The site on this target is greasy and charged at once. Two tryptophans, W66 and W115, offer broad aromatic surface, with L114 and A112 close by in the sequence. Around them stand the arginines R62, R63 and R110, the serines S107 and S111, N70, and the acidic E119 beside the chain's C-terminal end. A binder has to cover the aromatic surface while giving the polar and charged groups suitable partners. The target is a DUF4326 domain-containing protein from an Anaerolineales bacterium, and the binder is a 66-residue minibinder that meets it mainly through its first two helices. Every structure and every outcome here is a structure model's opinion of the interface; nothing has been measured at the bench.

Target sequence: MMMEVMMIEITSVRGMRANTAKVGDARLVYVGRACAGWTGSVLGNPFRAVANKPGATLPKYRRWLWQEMNKRGEVWLKVLEIVKLVEGGEKVVLGCWCNESSCCHASVVRSAVLWVLGE

The starting design is the first reference, and a mutant replaces it only when it is predicted to be better.

Starting binder sequence: QLSRKRMRRIVRKLLRKVPPNSPLAQKLFDLFYDITNGSGESYDALYKKLEKVLKELGIKIEDVEQ

The two are predicted to dock like this:
Amino acid sequence: MMMEVMMIEITSVRGMRANTAKVGDARLVYVGRACAGWTGSVLGNPFRAVANKPGATLPKYRRWLWQEMNKRGEVWLKVLEIVKLVEGGEKVVLGCWCNESSCCHASVVRSAVLWVLGE
Amino acid sequence: QLSRKRMRRIVRKLLRKVPPNSPLAQKLFDLFYDITNGSGESYDALYKKLEKVLKELGIKIEDVEQ
Repeated sequence: MMMEVMMIEITSVRGMRANTAKVGDARLVYVGRACAGWTGSVLGNPFRAVANKPGATLPKYRRWLWQEMNKRGEVWLKVLEIVKLVEGGEKVVLGCWCNESSCCHASVVRSAVLWVLGE
Repeated sequence: QLSRKRMRRIVRKLLRKVPPNSPLAQKLFDLFYDITNGSGESYDALYKKLEKVLKELGIKIEDVEQ
């Protein structure tokens, strides 16, 4: 049975205790760089944000993520970890620092997970 | 009539068929993202991108869904 695409939400971690593992009944997966006590993720965006241009790094991040996933290394394994949570029926929330999910690299991670899930 | 959901499914099937290191695979992943996240491009623009890829592959939409 295929999971519906809406099992993966994105939220800001602003105001949360560092390394929070759950938000309500959802598993929180932090996808940012090491910051403010949070342990960094291999999915962290390696491209620095451009002031007043939200989402400007996303084309580069999307290219980078696709290439890293194809290497079947640590980045790929982290994506698979998220896929397995969703396949197991868990509600997943991707945590990053952006105010708008469409401007956040987490939206690229969500697309990658959906691609693997067959959504 | 091709829904956004079906368009995404078609792009996914195409992406599975092409070499992952090819420029075409990158284009398909970009298109998959755009369809999924409503990138600000119109439906017509997304559909034209899909048609271009299908034309490059010599494939019709109905053949992909089989």

The first mutant carries K5I and F32M, and it shows a large predicted loss. Binder position 32, on helix 2, starts as a phenylalanine lying against target S111, L114, W115 and E119; methionine keeps only W115. K5, on helix 1, merely grazes target E4, and isoleucine loses even that. A likely reason is that methionine lacks the flat aromatic face that suits this greasy patch, though the two mutations are not separated. The reference stays as it was.

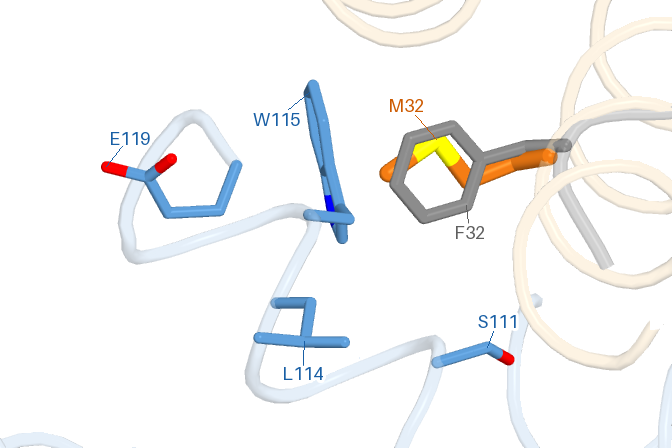
F32M on the binder, with the old side chain in gray, the new one in orange and target residues S111, L114, W115 and E119 in blue. The close-ups each come from a single predicted structure, whose polar contacts are dashed; some don't hold up in repeat predictions, and the text doesn't count them.

The next mutant combines R6Q, R8L and N37E, for a predicted gain. On helix 2, N37 hydrogen bonds to target R110 and S111; glutamate instead forms a salt bridge with R110 and rests against S107. On helix 1, R8 gives up its contact with target E119 when it becomes leucine, while position 6 touches nothing steadily before or after. Opposite charges at E37 and R110 plausibly help, but the three mutations arrive together. All three carry forward into the new reference.

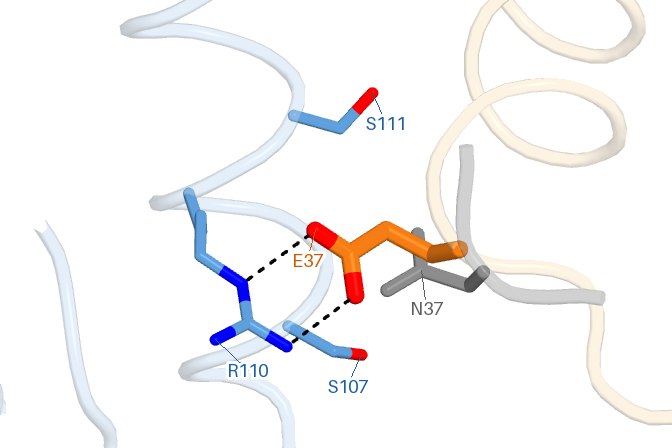
N37E on the binder, shown with target residues S107, R110 and S111.

K5R, A25G and F32W come next, with no real predicted change. W32 covers target S111, L114, W115 and E119 and its side chain hydrogen bonds to the backbone of S111, where F32 in this reference reaches only L114 and W115. Meanwhile G25, on helix 2, nearly loses the contact that A25 makes with target W66, and R12 and R16 on helix 1 each drop a contact. R5 finds no lasting partner. The larger aromatic's added contacts may be offset by these losses. None of the three is kept.

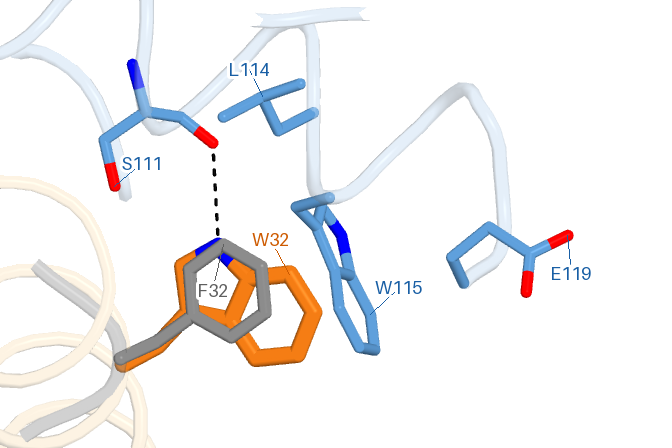
F32W on the binder, shown with target residues S111, L114, W115 and E119.

L15A and F32W together bring a predicted gain. W32 again spans target S111, L114 and W115, with its side chain hydrogen bonded to the backbone of S111. On helix 1, L15 touches both target tryptophans, W66 and W115; A15 keeps only W115. R12 and R16 also lose contacts, so the benefit is not a simple matter of more contact everywhere. The smaller alanine may leave more room beside the bulky indole, but no mutant tests L15A alone. Both mutations join the reference.

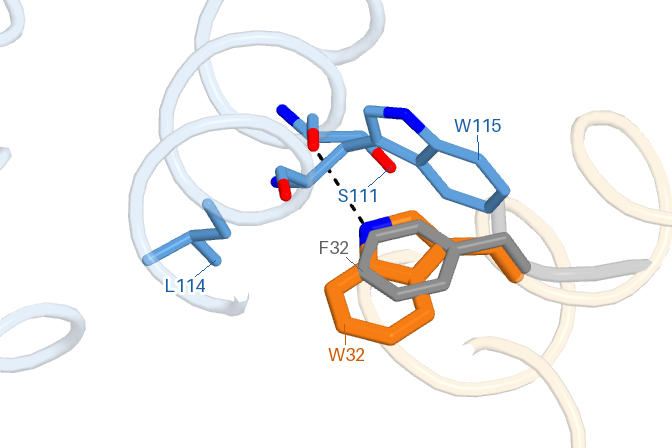
F32W on the binder, in the mutant that also carries L15A, shown with target residues S111, L114 and W115.

With R12H, A25F and D30Q, the outcome is a large predicted loss. Histidine at position 12 actually gains modelled contacts, touching target W115, G118 and E119 and hydrogen bonding to the backbone of W115. F25 likewise reaches both W66 and W115. On helix 2, however, D30 holds a salt bridge with target R62, and Q30 only lies against that arginine. Losing the negative charge is a probable part of the cost, since neutral glutamine cannot replace it. The reference is unchanged.

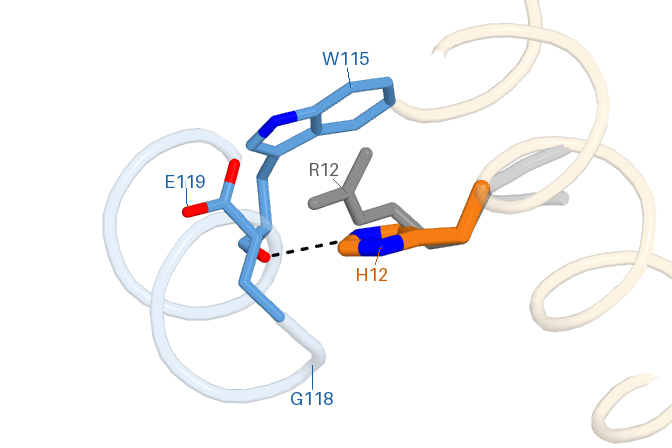
R12H on the binder, shown with target residues W115, G118 and E119.

R12I, D30P and E37Y produce another large predicted loss, and the model no longer settles on a reliable placement for the binder. No new contacts can therefore be read. In the reference, R12 lies against target W115, D30 pairs with R62, and E37 pairs with R110 while touching S107. The mutant removes all three charged side chains and puts a proline within helix 2, where it probably disturbs the helix. Which mutation does the most harm remains open, and none is retained.

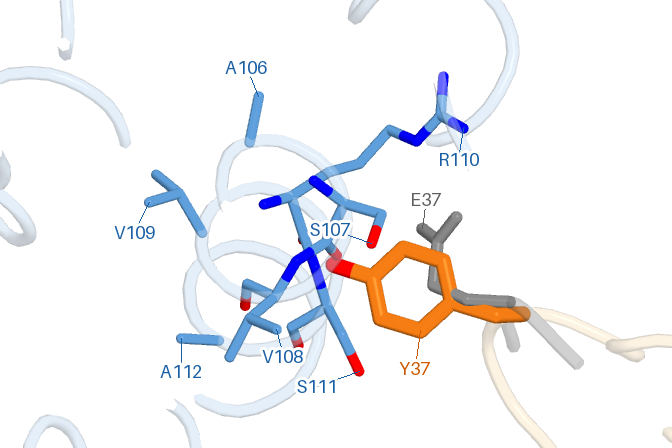
E37Y on the binder, laid onto the earlier design's pose, shown with target residues A106 through A112.

R12K and G38K give a predicted gain. On helix 1, R12 touches only target W115; K12 keeps that contact, adds a side-chain hydrogen bond to the backbone of W115 and reaches E119. K38, in the loop after helix 2, has no steady target contact, and neither did G38. Lysine's positive charge suits acidic E119, which may help, although the effect of K38 is not isolated. Both lysines enter the reference.

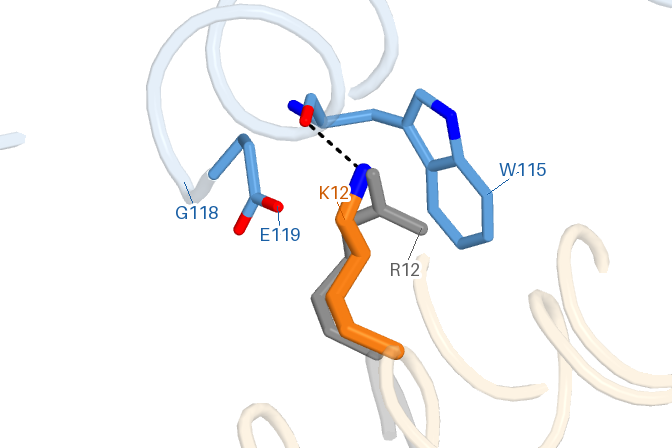
R12K on the binder, shown with target residues W115, G118 and E119.

The pair L28Y and A45T suffers a large predicted loss. L28, on helix 2, only brushes target W115, whereas Y28 lies against W66 and hydrogen bonds to W115. Around it, Q26 loses its contact with W66 and F29 loses W115, though W32 gains a hydrogen bond to S111. Position 45, on helix 3, is away from the target throughout. The larger tyrosine may disturb its neighbors, but these contacts do not fully explain so big a drop. The reference keeps L28 and A45.

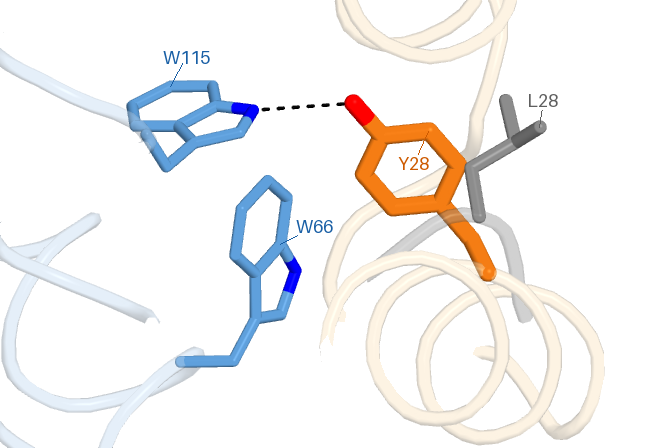
L28Y on the binder, shown with target residues W66 and W115.

K12P and F29Y lead to a predicted loss. P12 still touches target W115 but gives up the hydrogen bond to its backbone and the contact with E119. On helix 2, F29 covers target R62, W66, A112 and W115; Y29 keeps the two tryptophans and gains a hydrogen bond to N70, but leaves R62 and A112. The backbone hydrogen bonds from P20 to W66 and N70 also vanish. Proline's poor fit within a helix is a likely contributor. Neither mutation is adopted.

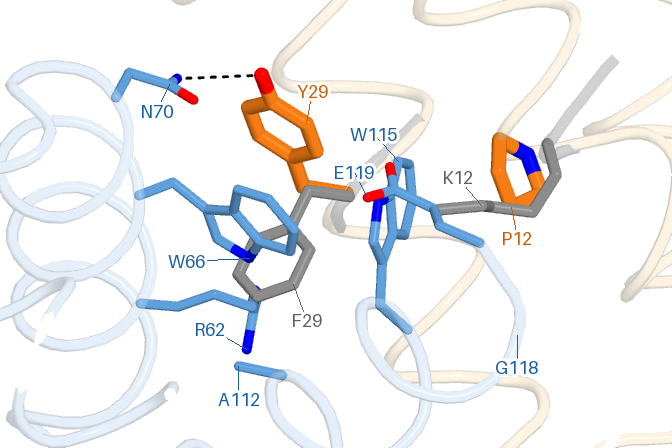
F29Y and K12P on the binder, shown with target residues R62, W66, N70, A112, W115, G118 and E119.

K5R and A25G, now without a change at position 32, leave the prediction about level. R5 touches target M3, where K5 has no lasting contact. G25 only skims W66, which A25 covers more firmly. N21, in the loop between the first two helices, gains a hydrogen bond to target N70, while P20 loses its backbone hydrogen bond to the same residue. Lysine and arginine share a positive charge, so little change at position 5 is unsurprising. The reference stands.

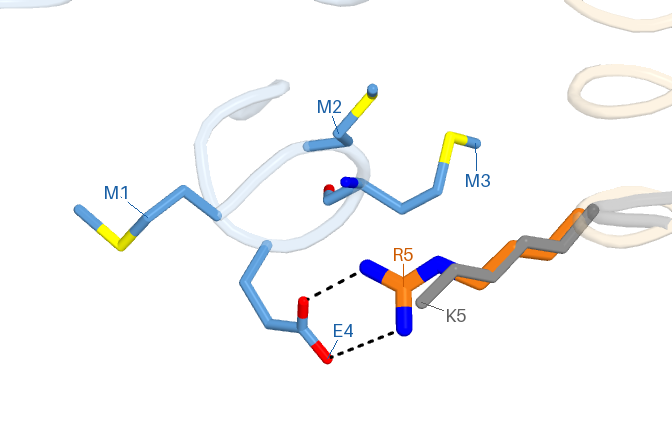
K5R on the binder, shown with target residues M1, M2, M3 and E4.

A25L, L28K and Y33F together cause a large predicted loss, again without a dependable pose. In the reference, Y33 on helix 2 touches target R62, S107 and V108 and hydrogen bonds to S107. Phenylalanine lacks the hydroxyl group needed to keep a side-chain hydrogen bond there, a plausible part of the cost. A25 covers W66 and L28 grazes W115, but the fate of those contacts cannot be read, nor can the three mutations be told apart. The reference is kept.

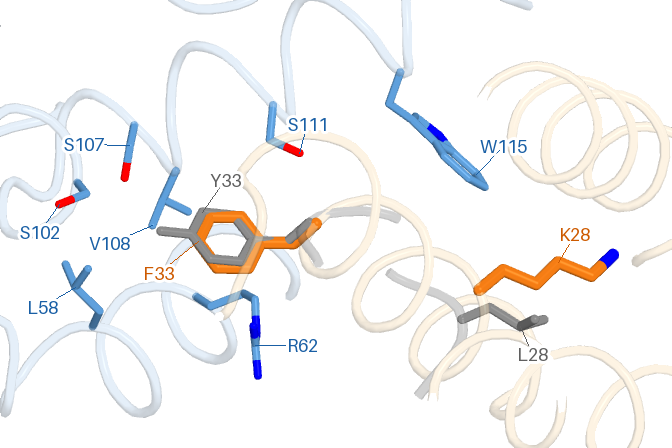
Y33F and L28K on the binder, shown with target residues L58, R62, S102, S107, V108, S111 and W115.

K5R, K17R and A25G yield no meaningful predicted change. R5 just reaches target M1, and position 17, also on helix 1, has no steady contact with either side chain. G25 once more reduces the touch on W66 to a graze. Two of these mutations preserve positive charge and the third trims a single methyl group, so a small effect is reasonable. The reference does not move.

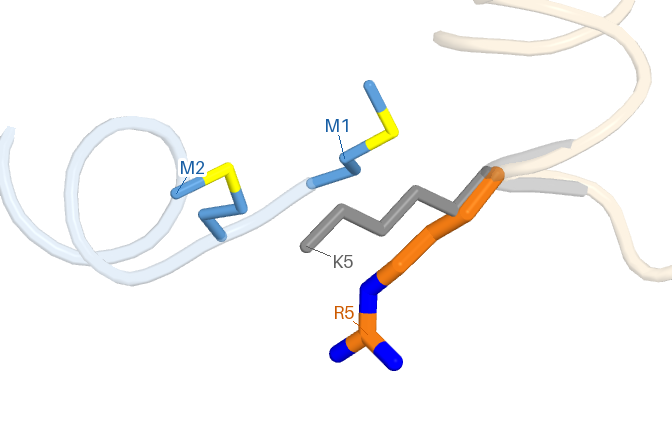
K5R on the binder, in the mutant with K17R and A25G, shown with target residues M1 and M2.

K5R, V11I and I61L also come out about even. On helix 1, V11 skims target W115 and the slightly larger I11 makes a firmer contact. R5 brushes M1 and M2, while position 61, in a loop, stays clear of the target. The extra greasy contact at position 11 evidently brings no visible benefit in this combination. Nothing is carried forward.

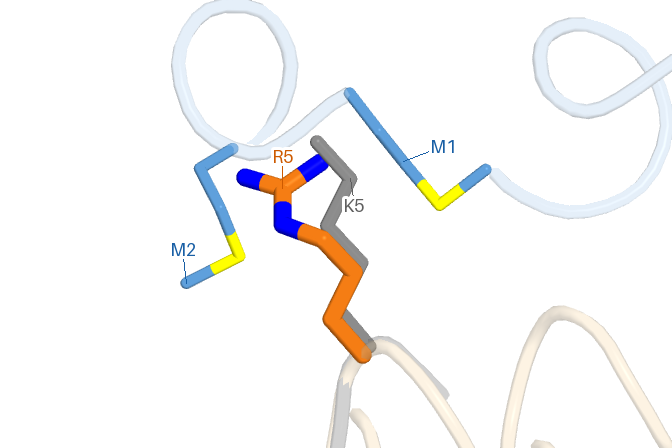
K5R on the binder, in the mutant with V11I and I61L, shown with target residues M1 and M2.

For K5R and K48R, the prediction is again essentially flat. Neither position 5 on helix 1 nor position 48 on helix 3 has a steady target contact before or after. Both swaps keep the positive charge and change only the shape of the side chain, which fits the lack of response. The reference retains both lysines.

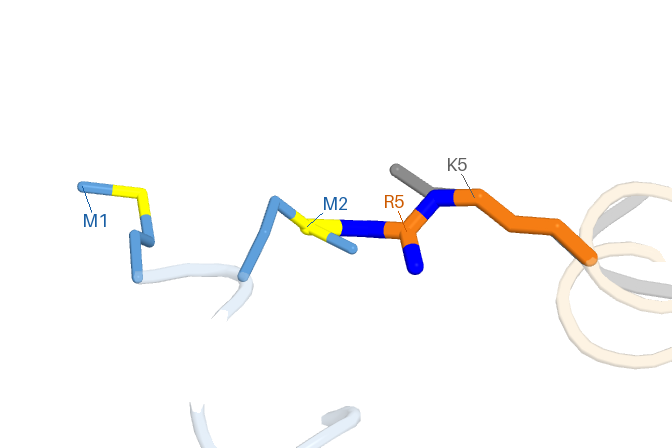
K5R on the binder, in the mutant with K48R, shown with target residues M1 and M2.

F29A and T36V bring a large predicted loss. A29 touches only target W66, where F29 also covers R62, A112 and W115. Further along helix 2, T36 hydrogen bonds to S111 and lies against L114; V36 merely grazes both. A25 loses W66 as well, though Y33 gains S111. Losing the phenylalanine ring probably leaves greasy surface uncovered, but valine's loss of the hydrogen bond may matter too. The reference keeps F29 and T36.

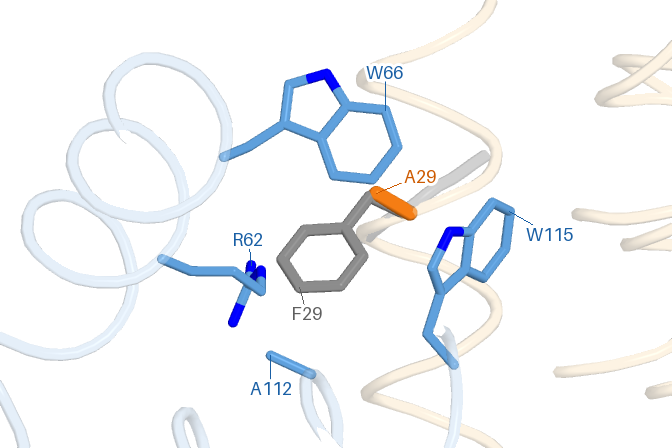
F29A on the binder, shown with target residues R62, W66, A112 and W115.

L24I and A25G make no clear predicted difference. Position 24, at the start of helix 2, has no steady target contact as leucine or isoleucine, two side chains of equal size and similar character. G25 again leaves only a light touch on target W66. The weakened contact seems to carry little weight, and the reference remains in place.

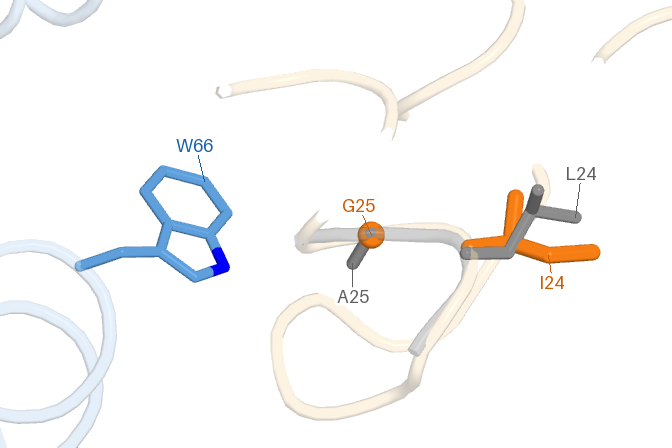
A25G and L24I on the binder, shown with target residue W66.

The overall best is therefore the reference set by R12K and G38K. Relative to the start it carries R6Q, R8L, R12K, L15A, F32W, N37E and G38K, and together they amount to a large predicted gain, with a confidently modelled interface.

Final binder sequence: QLSRKQMLRIVKKLARKVPPNSPLAQKLFDLWYDITEKSGESYDALYKKLEKVLKELGIKIEDVEQ

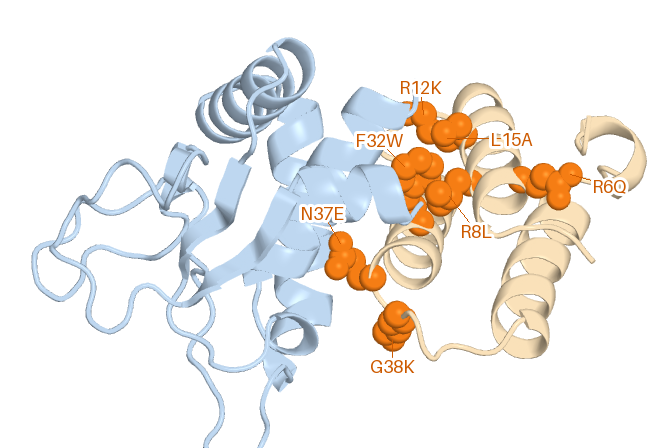
The whole final complex, with the target in pale blue, the binder in pale orange and the side chains that differ from the start as orange spheres.

What the predictions favor for this target is an aromatic and charged face on helix 2, supported by helix 1. Position 29 favors phenylalanine across W66 and W115: both alanine and tyrosine appear in losing mutants. Position 32 favors a large aromatic, with tryptophan in the best design and methionine in a poor one, though tryptophan's own share is uncertain. Position 33 favors tyrosine, which can hydrogen bond to S107, and position 36 favors threonine, which does the same with S111.

Charge matters around that core. An acid at 30 pairs with R62, and an acid at 37 pairs with R110; mutants that remove either are predicted to do far worse, always alongside other mutations. Position 12 favors lysine near W115 and E119, while histidine, isoleucine and proline all occur in losing combinations.

Position 25 favors a small residue. Glycine is tolerated in every combination tried, while phenylalanine and leucine appear only in large losses. Position 28 is best left as leucine, since tyrosine and lysine both coincide with large losses, and alanine at 15 belongs to the best design without having been tested alone. Lysine-to-arginine swaps at 5, 17 and 48 offer no visible return. The main things to avoid are prolines within the helices, lost acids opposite the arginines, and bulk added at 25 or 28 merely because it promises more contact.